The target is the bacterial ribonuclease VapC, with the sequence MRLLLDTNVLSEVTKPRPDEAVLKWLHGLDEDRTFISIVSIAEIRRGVALMDAGRKRGALDEWLTYDLPQRFENRIIPVEGPVASAWGDLMALAKRSGRGLASMHGLIAATAVAHQLTLATRNTKDFEGFGIDIVDPWGV

The starting binder is a nanobody, numbered sequentially along its chain: QVQLVETGGGLVQPGGSLRLSCTASGFTSRYLVATWYRQAPGKQRELVAVINLIDGNTNYTDSVRGRFTISRDNTKNMVYLQMNSLKPEDTAVYYCNVGIFPSWGQGTQVTVSS

Co-folded model of the target and the binder:
């Protein structure tokens, strides 16, 4: 199974007390078949930038800047032609269907579509109906 | 990638204590979380303890809560598991890990027998 981790799954490890089931699920994954979107890095970066200055902000900034990119390397999927095209199609589908789909969630979904990945997310309802295979690490 | 070495296991009587150590090549304050797992013969690996490496917050599986203490020493890049009031059910190979994905080493054997 080739997985795309949504931002909420990836950011679970940044919490003071990460959910044990999610940690165990992450630790059972095949790392070489696990991907993230550059959009998730953007979302986490925004969250860190909104924090008050301090030790936690600094540690998360170093993790996001050095450890996370080094760990994933070429498994960080950029927003390029294939993802951009899938995004346009998905946002149009959402609009025609009367579905709300935020632009950033749309980019995550488009990444899963363009690269034929299963999306791991807590927000399964946000992505249902877009032709994406979905798993919920909290529901295992 | 990170290489992890677990030490401090051994044979101990019920009610005894052991202190496990985890040393990681490249282990730095940049990692956010460390864990201890254990695996008894014929069983799946189970999560025992979690520590947030930034603020020191901890969590434990119910079977060890109150008996085991996970801790860190950031100056020595060490993670520990203090195990008190050991029971035969604690017999397992113990593994430590840091970061998002595990790097399963050889572990350290803990045997609690009367």
């Amino acid at each position: 199974m080739r997985l795309l981790l949504d931002t909420n799954v990836l950011s679970e490890v940044t919490k003071p007390r990460p959910d044990e089931a999610v940690l165990k699920w992450l630790h059972g994954l095949d790392e070489d078949r696990t991907f993230i979107s550059i959009v998730s890095i953007a979302e986490i970066r925004r969250g860190v930038a909104l924090m008050d200055a301090g030790r936690k902000r600094g540690a998360l900034d170093e993790w996001l800047t050095y450890d996370l990119p080094q760990r994933f390397e070429n498994r960080i999927i950029p927003v390029e032609g294939p993802v951009a095209s899938a995004w346009g199609d998905l946002m149009a589908l959402a609009k025609r269907s009367g579905r709300g789909l935020a632009s950033m969630h749309g980019l995550i979904a488009a990444t899963a579509v363009a690269h034929q990945l299963t999306l791991a997310t807590r927000n399964t309802k946000d992505f249902e109906g877009f032709g994406i295979d979905i798993v919920d690490p909290w529901g295992v | 990638q990170v290489q992890l070495v677990e030490t401090g296991g051994g044979l101990v009587q019920p009610g005894g204590s052991l202190r496990l150590s985890c040393t990681a090549s490249g282990f730095t304050s940049r990692y956010l979380v460390a864990t201890w797992y254990r695996q008894a013969p014929g069983k799946q690996r189970e999560l025992v303890a979690v520590i947030n490496l930034i603020d020191g917050n901890t969590n434990y599986t119910d079977s060890v809560r109150g008996r085991f203490t996970i801790s860190r020493d950031n100056t020595k890049n060490m993670v520990y598991l203090q195990m008190n009031s050991l029971k035969p059910e604690d017999t397992a190979v113990y593994y430590c890990n840091v970061g998002i994905f595990p790097s399963w080493g050889q572990g350290t054997q803990v045997t609690v027998s009367s």

All structures and effects on binding described here are computed, and none has been tested by experiment.

The first mutant carries I54L and N59H in the binder's CDR2. In the starting design, the initial reference, Ile54 rests against the target's Lys56, Ala59 and Leu60, and Asn59 hydrogen-bonds to its Glu20. The predicted grip is loosened. His59 keeps that bond and also reaches the target's Arg17, but Leu54 loses Ala59. Leucine's different branching may fit the helix less well, though neither mutation is tested alone.

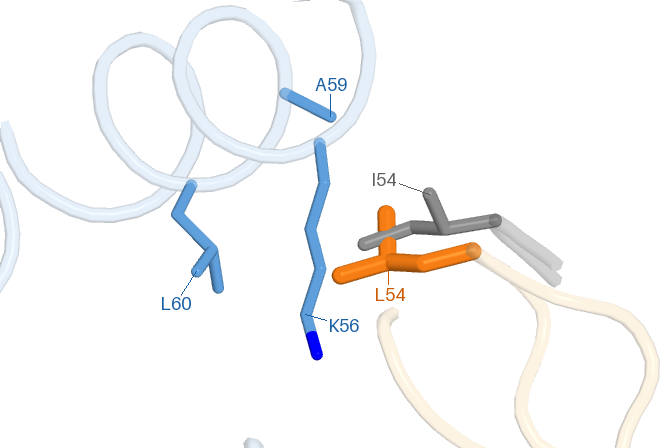
I54L beside the target's Lys56, Ala59 and Leu60, with the old side chain gray, the new one orange and target residues blue. In every panel, a dashed line is a polar contact in that particular model; only those that persist from model to model count as bonds in the text.

I54D replaces the same isoleucine, which covers the target's Ala59, Leu60 and part of Lys56. It greatly weakens predicted binding, and the binder can no longer be placed reliably. Burying a carboxylate against nonpolar groups is probably too costly, even with a lysine nearby.

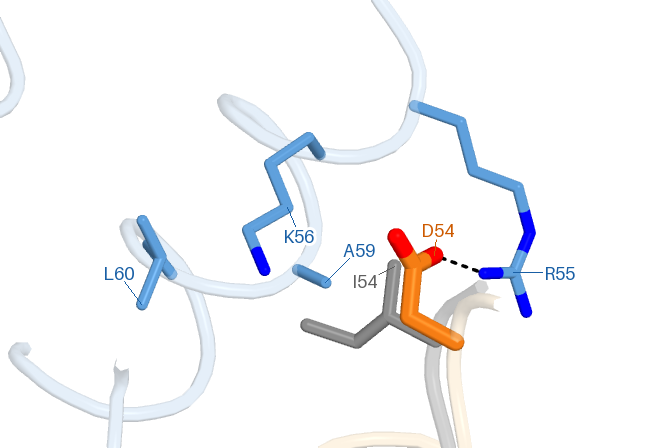
I54D with the target's Arg55, Lys56, Ala59 and Leu60.

L32N changes a CDR1 leucine lying against the target's Thr14, Leu60 and Trp63. The modeled complex stays about as stable, and the reference is unchanged. Asn32 keeps Thr14 and Trp63 but loses Leu60, while the binder's Tyr31 meets the target's Asp67. This site apparently accepts a polar amide of similar size.

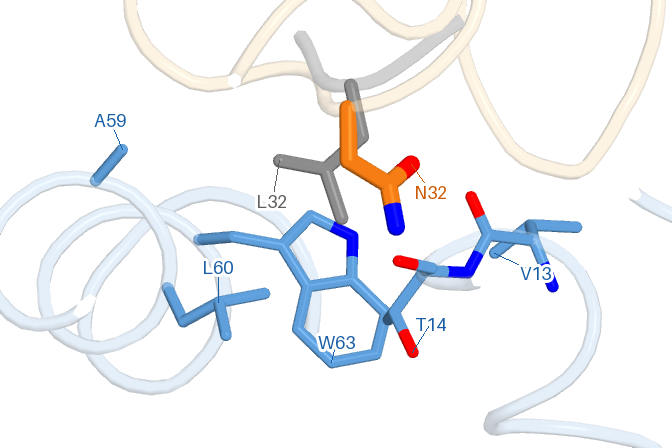
L32N with the target's Thr14, Leu60 and Trp63.

The binder is next altered by D55Y, at a CDR2 aspartate that only grazes the target's Pro16. Its predicted grip is thereby tightened, and this mutant becomes the reference. Tyr55 lies against the target's Pro16 and Lys56. An aromatic ring suits both a proline ring and a lysine's hydrocarbon stem, and probably covers surface that aspartate is too short to use.

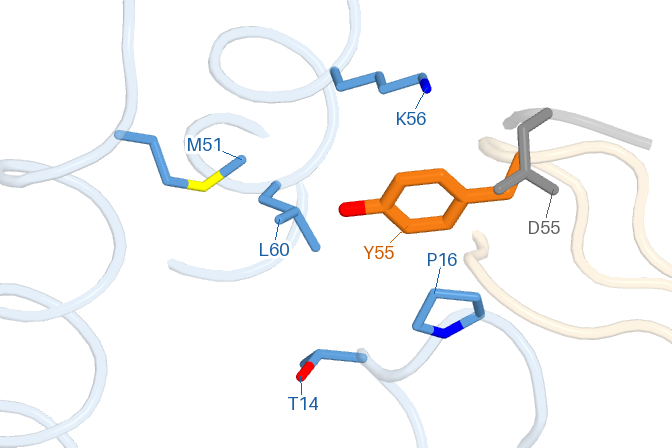
D55Y with the target's Thr14, Pro16 and Lys56.

F101R replaces a CDR3 phenylalanine nestled among the target's Glu31, Thr34, Arg71 and Phe72, its backbone hydrogen-bonded to Arg71. The mutation severely weakens computed binding and leaves no dependable model of the complex. Arginine might pair with Glu31, but it likely sacrifices nonpolar contact with Phe72 and brings positive charge close to Arg71.

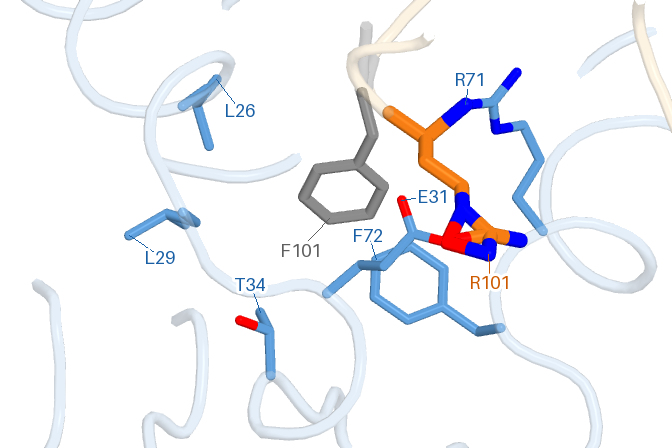
F101R with the target's Glu31, Thr34, Arg71 and Phe72.

The next mutant combines N57T, F101L and P102A. The binder's Asn57 touches the target's Pro16 and Arg17, Phe101 occupies the site beside the target's Phe72, and Pro102 leans on its His27. Owing to these mutations, the predicted complex strengthens, and all three enter the reference.

Thr57 hydrogen-bonds to the backbone of Pro16, Leu101 keeps Glu31, Phe72 and the bond to Arg71, and Ala102 still meets His27. The binder's Thr58, Val98 and Gly99 gain backbone hydrogen bonds to the target's Arg17, Arg71 and His27, respectively, although its Asn52 loses a bond to Pro16 and its Ile100 leaves the target's Trp63. Both loops may settle more favorably, but no single mutation can be credited.

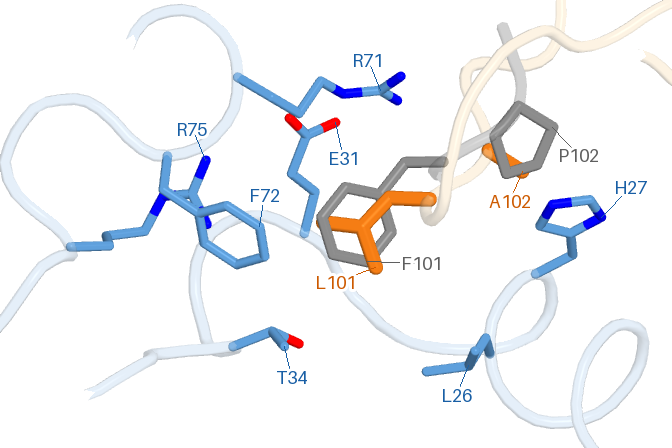
F101L and P102A with the target's His27, Glu31, Arg71 and Phe72.

Y55D and A102P restore two starting residues, replacing the tyrosine against the target's Pro16 and Lys56 and the alanine against its His27. The binder's modeled hold becomes much looser. Asp55 scarcely reaches Pro16. Pro102 keeps His27 and forms a backbone bond to the target's Arg71, but the binder loses the bonds from Thr57 to Pro16 and from Val98 to Arg71. Losing the tyrosine probably accounts for some of the decline, and the more rigid proline may add to it.

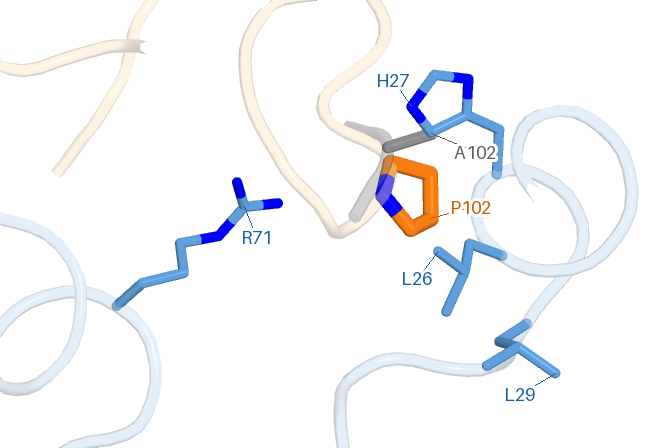
A102P with the target's Leu26, His27 and Arg71.

T35H, I100T and A102L come together. The binder's Thr35, in CDR1, and Ala102 both touch the target's His27, while Ile100, in CDR3, sits among its Leu10, Val13, Leu26 and Phe72. The combination sharply weakens predicted binding, and no trustworthy arrangement emerges. Threonine may serve that hydrophobic cluster poorly, or the larger residues may crowd His27; the effects cannot be separated.

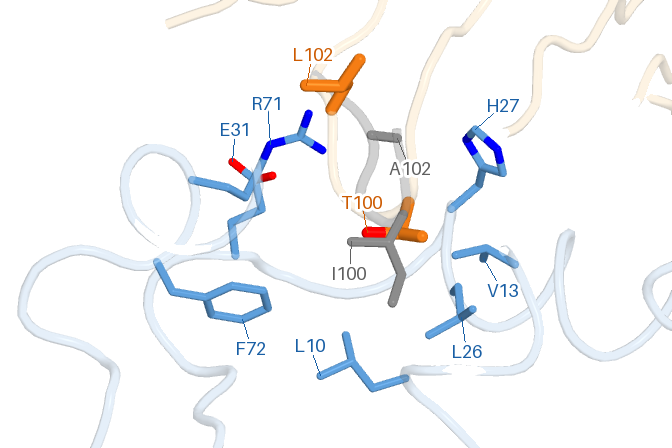
I100T and A102L with the target's Leu10, Val13, Leu26, His27 and Phe72.

Y31R and L101Q replace a CDR1 tyrosine touching the target's Asp67 and the leucine beside its Glu31 and Phe72. The computed complex weakens greatly. Arg31 makes only glancing contact with Asp67, despite their opposite charges. Gln101 hydrogen-bonds to the backbone of the target's Leu29 but leaves Phe72, and the binder's Val98 loses its bond to the target's Arg71. Trading nonpolar contact for a polar bond is a plausible cause, though Arg31 may share responsibility.

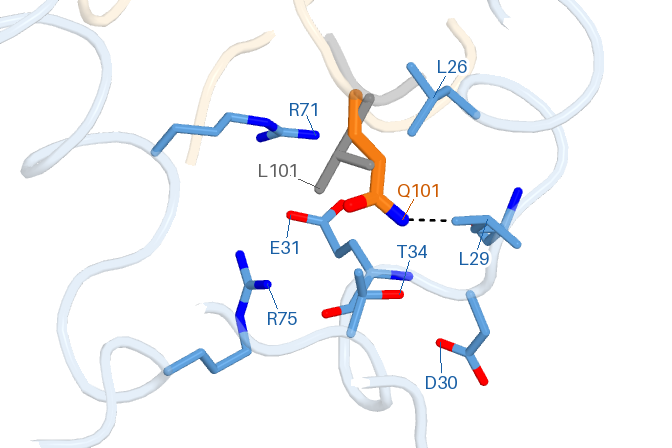
L101Q with the target's Leu29, Glu31 and Arg71.

F27M and L101Y alter a CDR1 phenylalanine resting on the target's Gln70 and, again, the leucine next to its Phe72. The predicted grip is loosened considerably. Met27 finds no lasting contact, and the binder's Arg30 leaves the target's Glu62. Yet Tyr101 touches the target's Glu31, Thr34, Arg71 and Phe72 and hydrogen-bonds to its Arg75. Those contacts do not explain the decline, which could stem from either mutation.

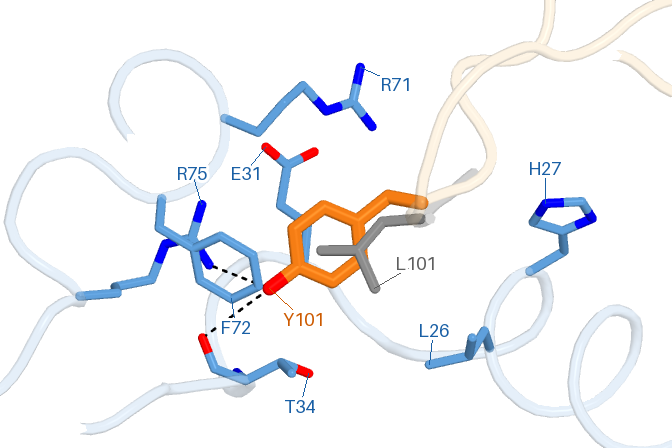
L101Y with the target's Glu31, Thr34, Arg71, Phe72 and Arg75.

V33L and N59Y enlarge a CDR1 valine against the target's Val13 and Leu23 and the asparagine bonded to its Glu20. They have little effect on predicted binding and are not retained. Leu33 keeps the same partners. Tyr59 lies along the target's Arg17 and Glu20 and hydrogen-bonds to the backbone of its Pro18, while the binder's Thr57 loses Arg17. The new contacts may simply replace the old.

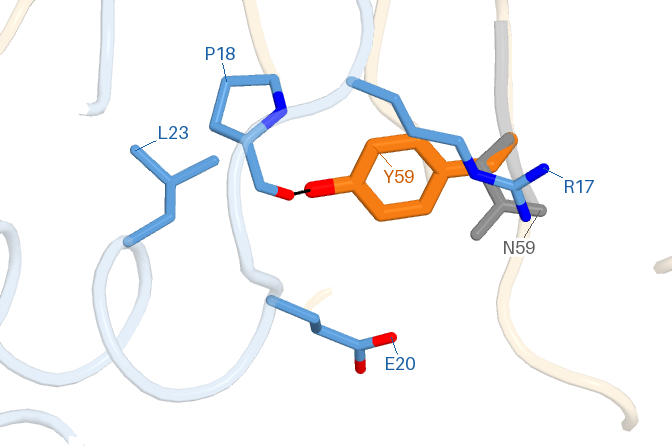
N59Y with the target's Arg17, Pro18 and Glu20.

S29R changes a CDR1 serine that skims the target's Asp67 and Gln70, and L101F replaces the leucine beside its Glu31 and Phe72. The modeled complex holds much as before, so the reference stands. Arg29 hardly engages Asp67, while Phe101 regains the target's Thr34 and Arg71 without the backbone bond. Phenylalanine and leucine both seem acceptable here, suggesting that nonpolar character matters more than aromaticity.

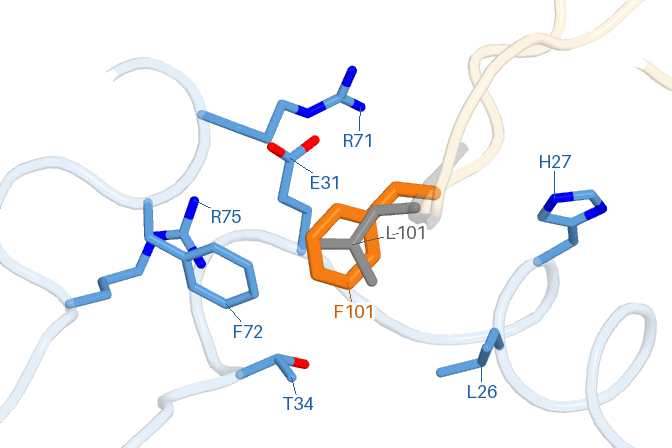
L101F with the target's Glu31, Thr34, Arg71 and Phe72.

Y55E replaces the tyrosine lying against the target's Pro16 and Lys56. The binder's predicted grip is kept roughly as it was, and tyrosine stays in the reference. Glu55 touches Pro16 and forms a salt bridge with Lys56. Since glutamate matches tyrosine, which surpasses the shorter aspartate, the requirement is probably enough length to engage both residues.

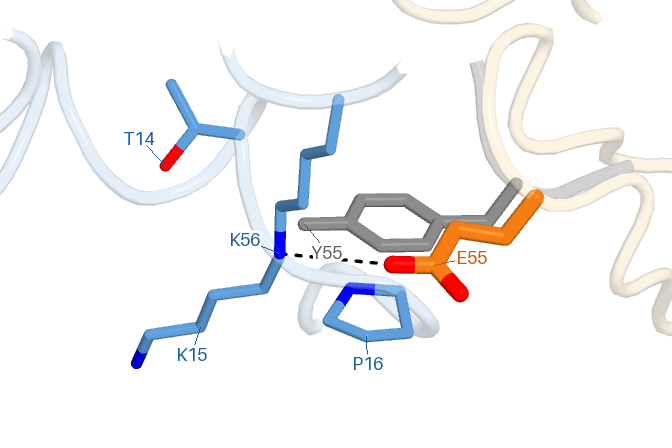
Y55E with the target's Pro16 and Lys56.

A102N replaces the small CDR3 residue against the target's His27. It weakens computed binding. Asn102 hydrogen-bonds to the backbone of the target's His27 and Leu29, and its own backbone bonds to Arg71. However, the binder's Val98 loses its bond to Arg71, and its Tyr31 leaves the target's Asp67. The larger amide may shift the loop and shed water at a cost that its new bonds do not repay.

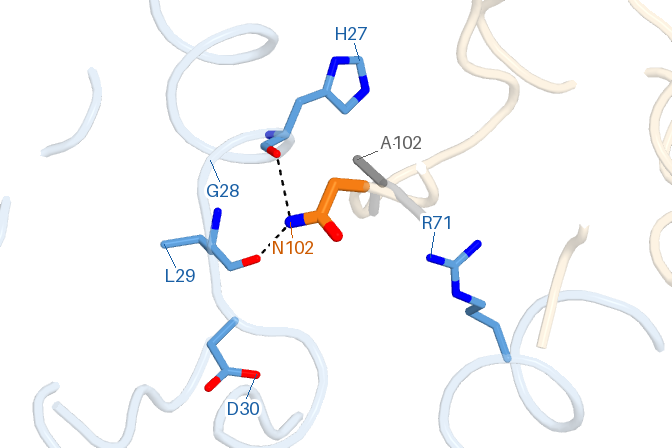
A102N with the target's His27, Leu29 and Arg71.

F27S and N59T replace the phenylalanine on the target's Gln70 and the asparagine bonded to its Glu20. The predicted complex remains about as strong, and neither is carried forward. Ser27 only brushes Gln70, and Thr59 exchanges Glu20 for the target's Arg17. Neither original contact seems essential. This casts more suspicion on Tyr101, perhaps on its hydroxyl, in the earlier F27M and L101Y mutant.

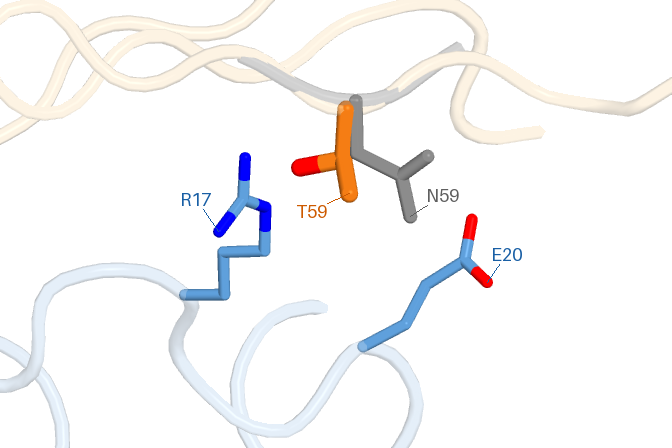
N59T with the target's Arg17 and Glu20.

T35S trims the threonine touching the target's His27, and N52Q lengthens a CDR2 asparagine that contacts its Pro16 and hydrogen-bonds to the backbone of its Lys15. The modeled grip is tightened, and both mutations are kept.

Ser35 largely withdraws from His27. Gln52 bonds to the backbone of the target's Val13 as well as Lys15, and lies against Lys15, Pro16 and Pro18. In CDR1, Gly26 and Thr28 gain backbone bonds to the target's Gln70 and Phe27 meets its Arg71, while Tyr31 and Leu32 lose the target's Asp67 and Leu60. Glutamine's longer reach is a plausible explanation, but the smaller serine may also help the binder settle.

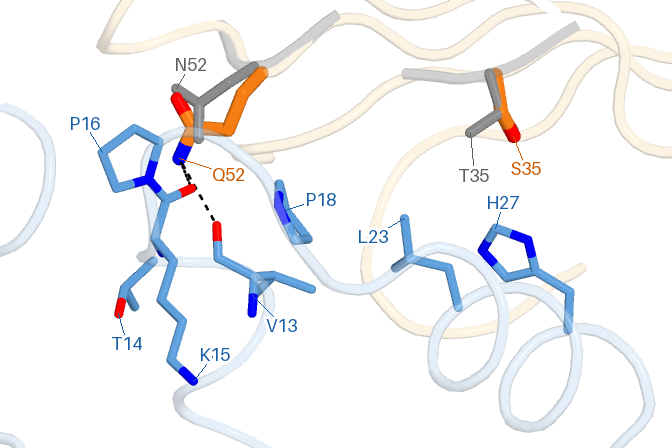
N52Q and T35S with the target's Val13, Lys15, Pro16, Pro18 and His27.

This mutant, carrying T35S, N52Q, D55Y, N57T, F101L and P102A, is the best overall. It is predicted to bind far better than the starting design, with a confidently modeled interface. Its sequence is QVQLVETGGGLVQPGGSLRLSCTASGFTSRYLVASWYRQAPGKQRELVAVIQLIYGTTNYTDSVRGRFTISRDNTKNMVYLQMNSLKPEDTAVYYCNVGILASWGQGTQVTVSS

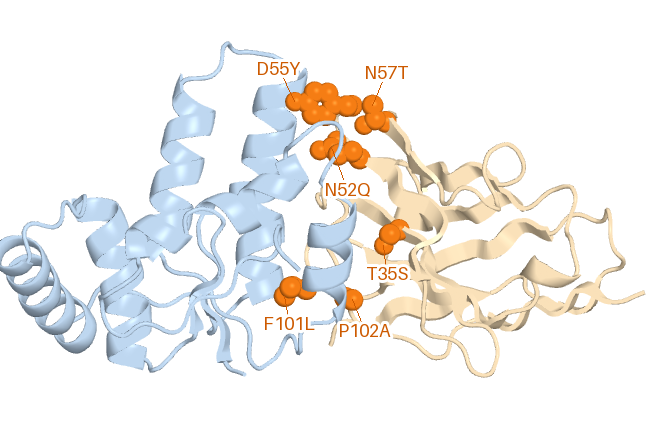
The final complex, with the target pale blue, the binder pale orange and side chains that differ from the start as orange spheres.

The predictions favor a binder with nonpolar anchors in CDR2 and CDR3: Ile54 against the target's Ala59 and Leu60, Ile100 in the cluster of Leu10, Val13, Leu26 and Phe72, and leucine or phenylalanine at 101, beside Phe72. Aspartate at 54 and arginine at 101 are the clearest things to avoid. Glutamine or tyrosine at 101 and threonine at 100 are also suspect, though tested only in combinations.

Around the target's loop from Lys15 to Pro18, the models favor reach and hydrogen bonds to the backbone. Tyrosine or glutamate serves at binder position 55, and Gln52 and Thr57 each belong to a favorable combination. Near the target's His27, the favored design keeps binder positions 35 and 102 small and preserves the backbone bonds from Val98 to Arg71 and from Gly99 to His27. Binder positions 27, 29, 32, 33 and 59 appear more tolerant. Added hydrogen bonds bring no predicted benefit in these mutants when they come at the expense of nonpolar contact with Phe72 or the seating of CDR3.